Designing a Minibinder for a Phage Protein

The starting design is a 71-residue helical minibinder that rests its second and fourth helices against a phage protein from Gammaproteobacteria. All structures and binding outcomes here come from computation, and none has been measured.

Target: MKFIELRQKVLEKIKEELPDLKEVSLHPGRFNLDELKRIGTKAPAVYVSLMGTPTVKRIETGENEVYIRLAAFIVTRDERKLPKDEAALAIVESLLVVIPCQRWGLKNTSDAVNVKADNLFNGSIERKGVAMWAITWEQTLRIGEDVWGGGVLPSEVYVSEDPDNENEEDYERMA

Starting design: GGRPLRDYTRAEFRAVAEQFARRNRSFFKFAFGYDLSDDELVDSMVEAMEEYAKEYPDDEADELYFYLVFQ

In silico complex, binder last:
């Protein structure tokens, strides 16, 4: 399971490089401001998520190359001698060192590219006593078996990034 | 407290979405799609807000930013 392996390797690398984080885990999908307040008690924390709909391109080896977008959400709160904004910036700086060009020790990924830091802080989040940033990046992941050594080419497969998927370039049909 | 989401018009949701997009354009373009024009980005954000308001009509506007960030 290539997506699960990628996410796990990202979590492991972040835990290794930033051992002072109280929590490094997968983003739990959807949660509201009350959940953010509870999560703030586990700060400083980083939550990793796959964002949006992956797009797929079949390559000449018979594998599928999947374009993916990832985010690491940083949540901090005030500590006795460390304001939450300063704690968040320290984590941002560390992740901007760790993430660029990263392949997570995997052979089937491209480099992490287009690494950006976004300050997600606003009034509603601040009223919950936390600071929040996102580090976002992109990379490709090759999935599927190389069919040249042993078999029949796979059936056509489609995955669409856009609900209006009537553009025919570069999309593959998924069965 | 605040004003419930069921009382918001689409024009009011759009004003909120425009404010969010101005403040965090880079993140919301990443989250909703780099190919979107500014108007298309705001339209997509409004659609998400309207869906949220159907599910949680008694929530306040404070929830919208957080929902759009973590969708």
């Amino acid at each position: 399971m290539k997506f699960i392996e990628l996410r796990q390797k990202v979590l492991e690398k972040i835990k290794e490089e930033l051992p002072d984080l109280k929590e490094v885990s997968l983003h739990p999908g959807r949660f509201n401001l009350d959940e953010l307040k509870r999560i703030g008690t586990k700060a400083p924390a980083v939550y990793v998520s796959l964002m949006g709909t992956p797009t797929v391109k079949r390559i000449e080896t018979g594998e599928n190359e999947v374009y993916i977008r990832l985010a690491a959400f940083i949540v901090t709160r005030d500590e006795r001698k460390l304001p939450k904004d300063e704690a968040a910036l320290a984590i941002v700086e560390s992740l901007l060192v760790v993430i660029p060009c990263q392949r997570w020790g995997l052979k089937n990924t491209s480099d992490a590219v287009n690494v950006k830091a976004d300050n997600l802080f606003n009034g509603s989040i601040e009223r919950k006593g936390v600071a929040m940033w996102a580090i976002t990046w992109e990379q490709t992941l090759r999935i599927g078996e190389d069919v040249w050594g042993g078999g029949v080419l796979p059936s056509e497969v489609y995955v669409s990034e856009d609900p209006d998927n009537e553009n025919e370039e570069d999309y593959e049909r998924m069965a | 407290g605040g004003r419930p989401l069921r009382d918001y018009t689409r024009a009011e949701f759009r004003a909120v979405a425009e404010q969010f997009a101005r403040r965090n354009r880079s993140f919301f373009k990443f989250a909703f799609g780099y190919d979107l024009s500014d108007d298309e980005l705001v339209d997509s954000m409004v659609e998400a807000m309207e869906e949220y308001a159907k599910e949680y009509p008694d929530d306040e506007a404070d929830e919208l930013y957080f929902y759009l960030v973590f969708q």

In helix 2, Phe27 and Phe30 lie against the target's strands. In helix 4, Tyr65, Phe66, Val69 and Phe70 meet largely nonpolar target side chains, while Asp62 forms a salt bridge with target Arg127. Residues belong to the binder unless assigned to the target. Each design modifies the current lead, initially this starting sequence, and is compared with it.

1. Problem: If we introduce p.Asn24Ser, should we expect the binder to improve? Solution: No, expect no meaningful change. Asn24, in a loop, only grazes target Asn119 and Leu120, and serine still brushes target Asn119. Little seems to be at stake in this polar exchange, which is not kept.

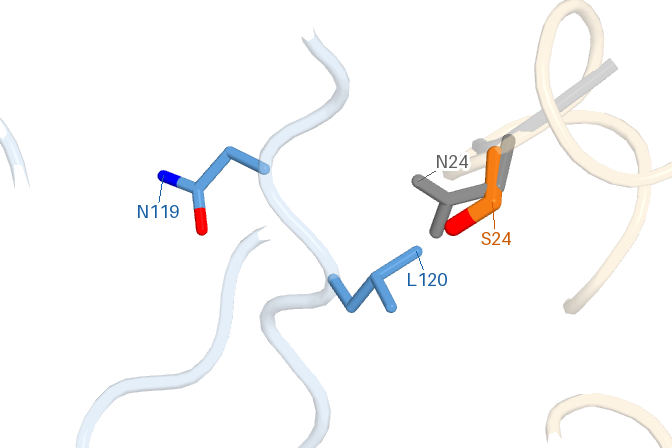
p.Asn24Ser beside target Asn119 and Leu120, with the old side chain gray, the new one orange and target residues blue. Here and below, any dashes link polar atoms that lie close in one sampled model; some don't hold up in repeat predictions, and the text doesn't count them.

2. Problem: Does p.Phe66His give the target a stronger predicted partner? Solution: No, a far weaker one. Phe66 nestles against target Phe31, Asn32, Leu33 and Leu36, and with histidine the binder cannot be placed reliably. A polar ring may suit this greasy patch poorly. The current lead stands.

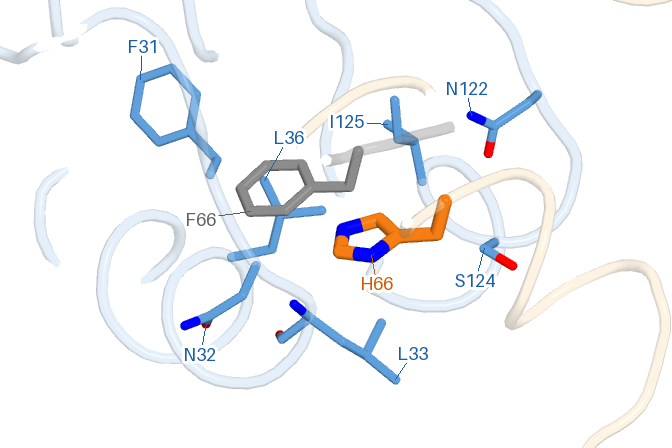
p.Phe66His among target Phe31, Asn32, Leu33 and Leu36.

3. Problem: Is p.Glu63Leu predicted to help, hurt or be neutral? Solution: It hurts badly and is dropped. Glu63, in helix 4, touches target Leu33 and hydrogen-bonds to its backbone. Leucine's side chain cannot make that bond, which may be why the binder's position becomes uncertain.

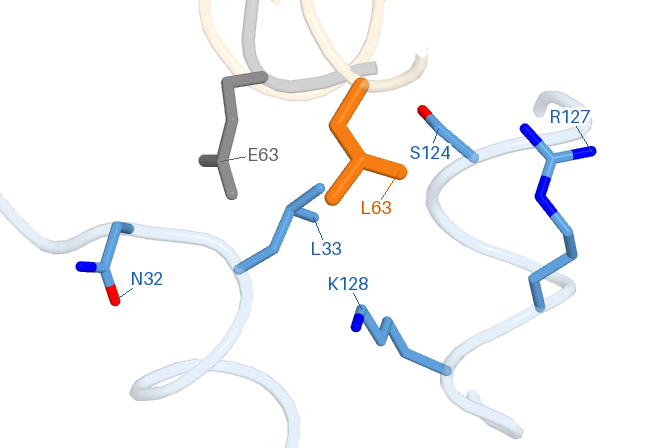
p.Glu63Leu overlaid on the earlier pose, near target Asn32, Leu33 and Arg127.

4. Problem: Could p.Arg23Val with p.Phe70Glu cost the binder some of its modelled grip? Solution: Yes, the grip loosens sharply. Arg23, in helix 1, hydrogen-bonds to the backbone of target Phe121, while Phe70 sits against target His27, Phe31, Phe73 and Met132. The variant has no dependable placement. Losing that bond or putting charge in a nonpolar pocket could be responsible, and neither substitution is kept.

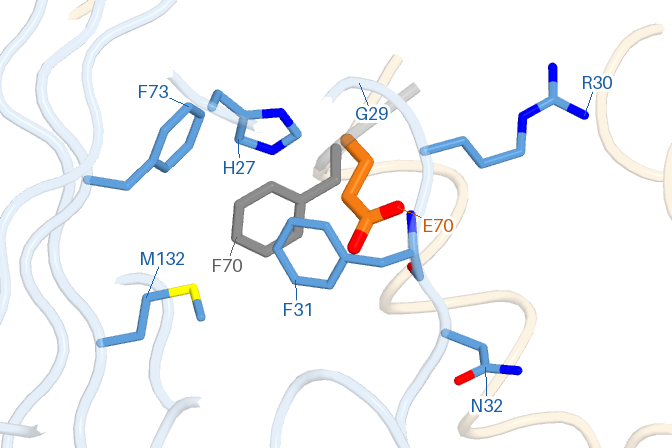
p.Phe70Glu overlaid on the earlier pose, near target His27, Phe31, Phe73 and Met132.

5. Problem: Should we expect p.Tyr65Thr to improve the binder? Solution: No, expect a steep decline. Tyr65 lies against target Leu120, Asn122 and Ile125 and hydrogen-bonds to the backbone of target Leu120. With threonine the binder shifts: residue 65 now touches target Phe121 and bonds to the backbone of target Ile125, while Tyr34 loses target Lys116 and Glu138. Threonine is probably too small to replace the ring, so tyrosine stays.

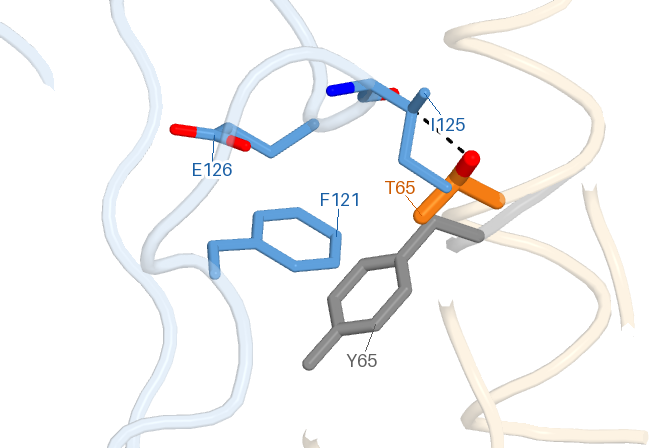
p.Tyr65Thr near target Phe121, Ile125 and Glu126, with the old binder overlaid on the new pose.

6. Problem: Do p.Glu63Phe and p.Phe70Ser together make a stronger predicted partner? Solution: No, a weaker one, so both are dropped. Phe63 reaches target Leu33, Leu36 and Lys128 but gives up glutamate's hydrogen bond. Ser70 bonds to the backbone of target Gly29 and still touches target Phe31, but leaves target His27, Phe73 and Met132. Either loss could outweigh the new contacts.

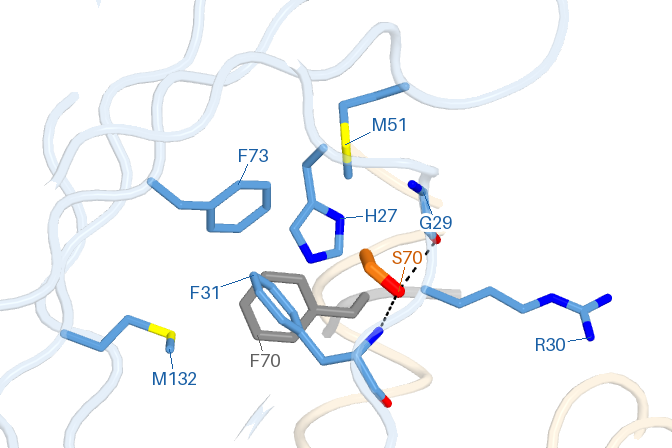
p.Phe70Ser with target His27, Gly29, Phe31, Phe73 and Met132.

7. Problem: How does p.Phe30Ile with p.Phe66Met rate in the prediction? Solution: Neutral, leaving the current lead in place. Ile30 retains target Met51 and Thr136 but loses target Arg69 and Leu70, and Tyr34 again lets go. Flexible, nonpolar Met66 keeps phenylalanine's partners and adds target Ile125. Gains and losses may cancel.

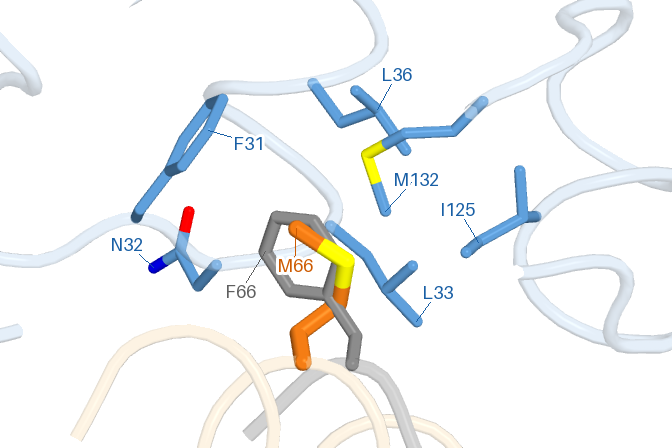
p.Phe66Met among target Phe31, Leu33, Leu36 and Ile125.

8. Problem: Could p.Phe30Tyr weaken the modelled grip? Solution: Yes, it loosens, and phenylalanine stays. Tyrosine keeps target Met51, Arg69 and Thr136, but trades nonpolar contact with target Leu70 for a hydrogen bond to its backbone. Tyr34 also loses its bond to target Lys116. Accommodating the hydroxyl may cost more than the new bond returns.

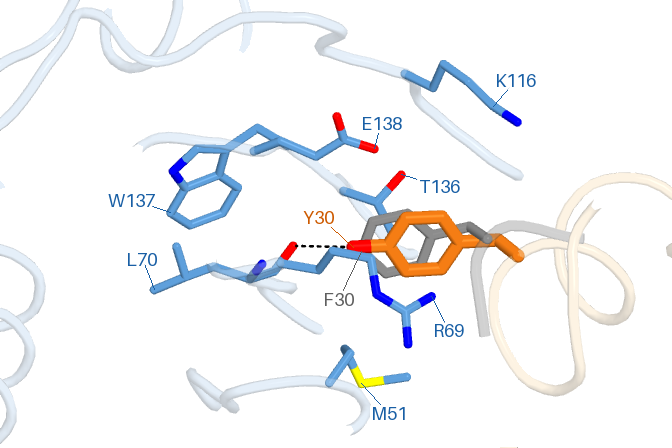
p.Phe30Tyr near target Met51, Arg69, Leu70 and Thr136.

9. Problem: If we combine p.Phe66Ser and p.Phe70Leu, should we expect improvement? Solution: No, expect about the same result. Ser66 exchanges the ring's contacts for a hydrogen bond to the backbone of target Phe31. Leu70 preserves phenylalanine's partners, and its backbone bonds to target His27. These bonds may compensate, showing that a ring at 66 is not always required. The pair is not adopted.

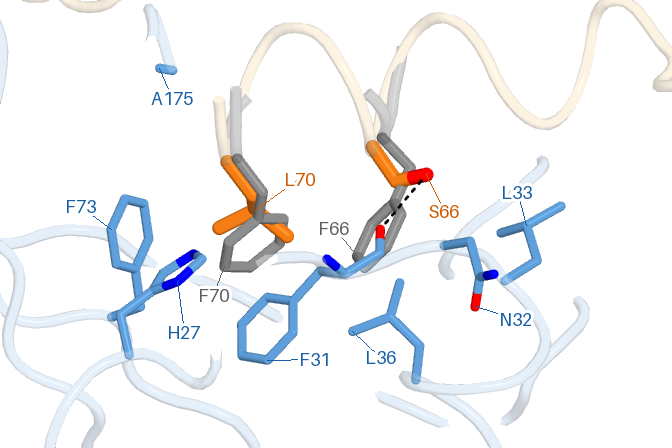
p.Phe66Ser and p.Phe70Leu near target His27, Phe31, Leu33 and Phe73.

10. Problem: Does p.Phe30Ile with p.Tyr67Glu offer the target a stronger predicted partner? Solution: No, a weaker one, and both are discarded. Of phenylalanine's partners, Ile30 keeps only target Thr136, and Tyr34 loses target Glu138. Position 67, in helix 4, makes no lasting target contact before or after. Thinner coverage of the strands may matter, but an indirect effect of Glu67 is also possible.

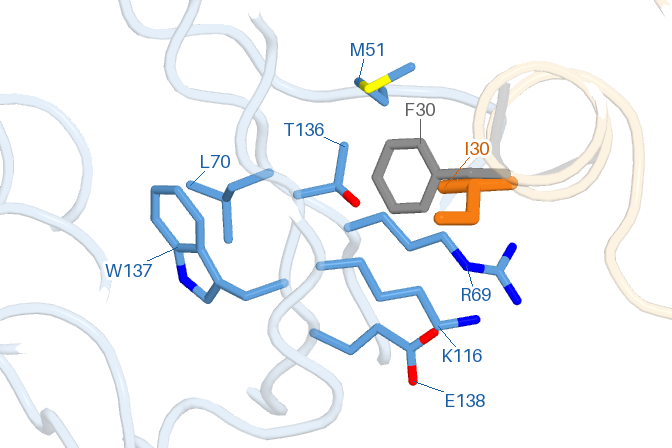
p.Phe30Ile near target Met51, Arg69, Thr136 and Glu138.

11. Problem: Is p.Phe66Tyr with p.Phe70His predicted to help, hurt or be neutral? Solution: It hurts greatly, and neither is retained. The two phenylalanines flank target Phe31, and their replacements leave the binding position unresolved. Both new rings carry polar groups that may be costly to bury, though their effects cannot be separated.

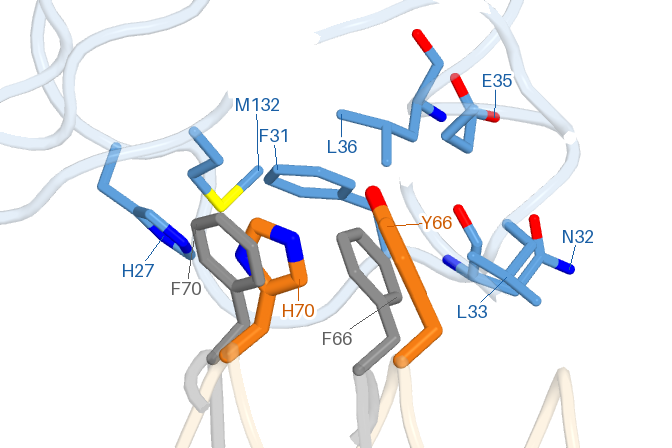
p.Phe66Tyr and p.Phe70His overlaid on the earlier pose, near target His27, Phe31, Leu33 and Leu36.

12. Problem: Could p.Phe27His cost some of the computed grip? Solution: Yes, a great deal, so it is dropped. Phe27 covers target Phe73, Asp118, Leu120, Ala134 and Thr136, whereas histidine yields no trustworthy arrangement. This mostly nonpolar surface seems to prefer a hydrophobic ring.

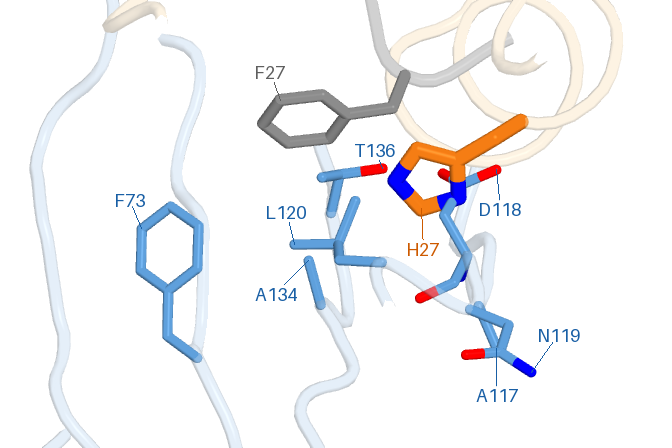
p.Phe27His overlaid on the earlier pose, near target Phe73, Asp118, Leu120, Ala134 and Thr136.

13. Problem: If we introduce p.Ser26Gly and p.Ala31Lys, should we expect the binder to improve? Solution: Yes, improvement is expected, and this becomes the current lead. In helix 2, Gly26 gives up serine's hydrogen bond to target Asp118. Ala31 only skims target Met51 and Arg69, whereas Lys31 settles against target Met51, plausibly through its long hydrocarbon stem. Elsewhere, Glu55 gains a salt bridge with target Arg30, and the Phe70 backbone bonds to target His27. Neither substitution can be credited alone.

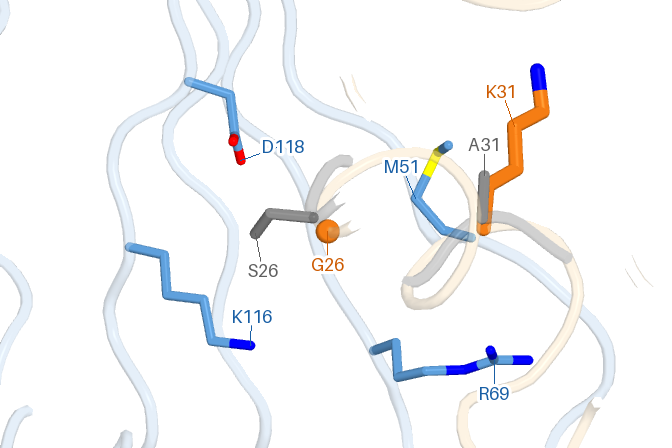
p.Ser26Gly and p.Ala31Lys with target Met51, Arg69, Lys116 and Asp118.

14. Problem: Does p.Glu51Arg make a stronger predicted partner than the current lead? Solution: No, a much weaker one, with no clear binding position. Glu51, in helix 3, has no persistent target contact, so contacts do not explain this. Reversing the charge might disturb the binder's own fold. Glutamate stays.

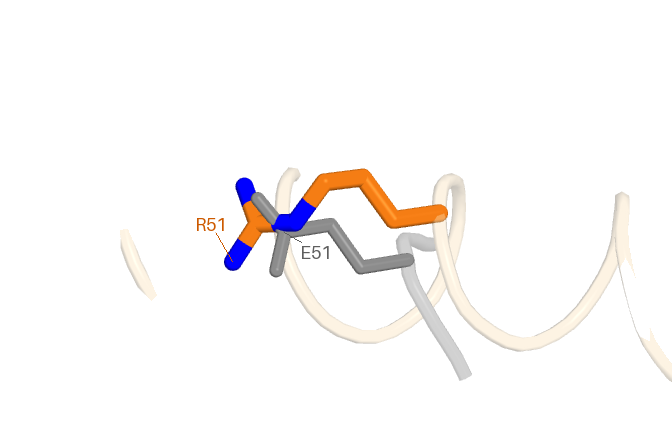
p.Glu51Arg overlaid on the earlier pose, with no target residue close enough to draw.

15. Problem: How does p.Phe66Leu rate in the prediction? Solution: It hurts severely and is discarded. In the current lead, Phe66 reaches target Ile125 and Met132 as well as its original partners, but with leucine the binder's placement is doubtful. Hydrophobicity alone appears insufficient, although size cannot be the whole explanation, since serine is tolerated alongside Leu70.

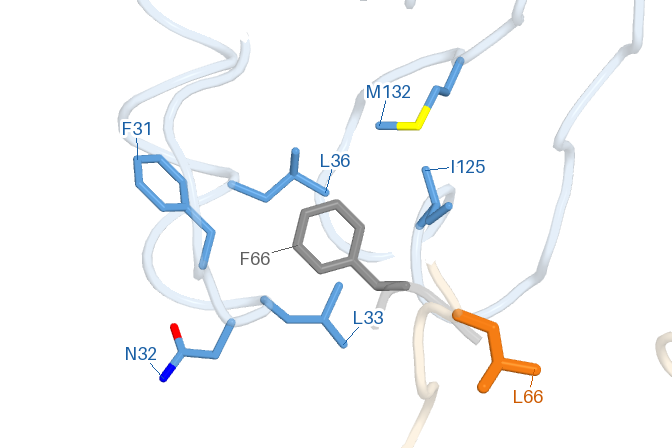
p.Phe66Leu overlaid on the earlier pose, among target Phe31, Leu33, Leu36, Ile125 and Met132.

16. Problem: Could p.Tyr65Phe cost the binder some of its modelled grip? Solution: No, the grip tightens, and this becomes the current lead. Phenylalanine loses the bond to the backbone of target Leu120 but still lies against target Leu120, Asn122 and Ile125. Asn24 gains a bond to the backbone of target Asn119. Considered with the threonine result, this suggests that the ring matters and the hydroxyl is dispensable.

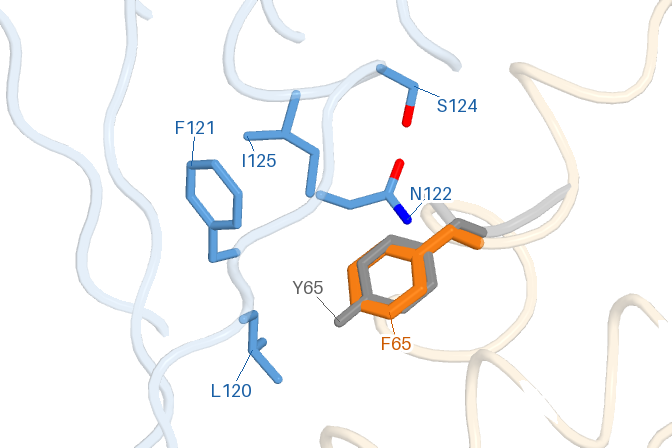
p.Tyr65Phe beside target Leu120, Asn122 and Ile125.

The best design overall carries p.Ser26Gly, p.Ala31Lys and p.Tyr65Phe. It is predicted to bind far better than the starting design, and its interface is modelled with confidence.

Final design: GGRPLRDYTRAEFRAVAEQFARRNRGFFKFKFGYDLSDDELVDSMVEAMEEYAKEYPDDEADELFFYLVFQ

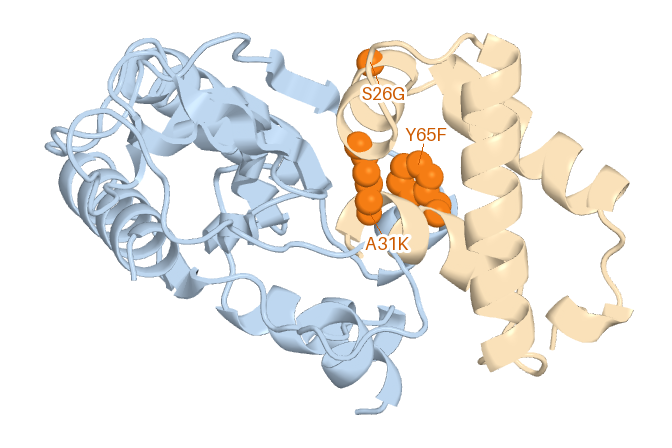
The final complex, with the target pale blue, the binder pale orange and side chains that differ from the start as orange spheres.

The predictions favor a hydrophobic core spread over two helices. Phe27 and Phe30 cover the target's strands, Phe65 lies against target Leu120 and Ile125, and Phe66 and Phe70 flank target Phe31. Around this core, the favored design keeps backbone-directed hydrogen bonds from Arg23 and Glu63, the Asp62 salt bridge, and Lys31 paired with Gly26. Methionine or serine at 66, leucine at 70 and isoleucine at 30 hold level only in particular pairs.

The predictions disfavor histidine at 27 or 66, tyrosine at 30, threonine at 65, leucine at 63 or 66, and arginine at 51. Polar residues at 70 also fare poorly, though always alongside another substitution. Overall, they favor well-fitted nonpolar rings over extra polar groups in the core.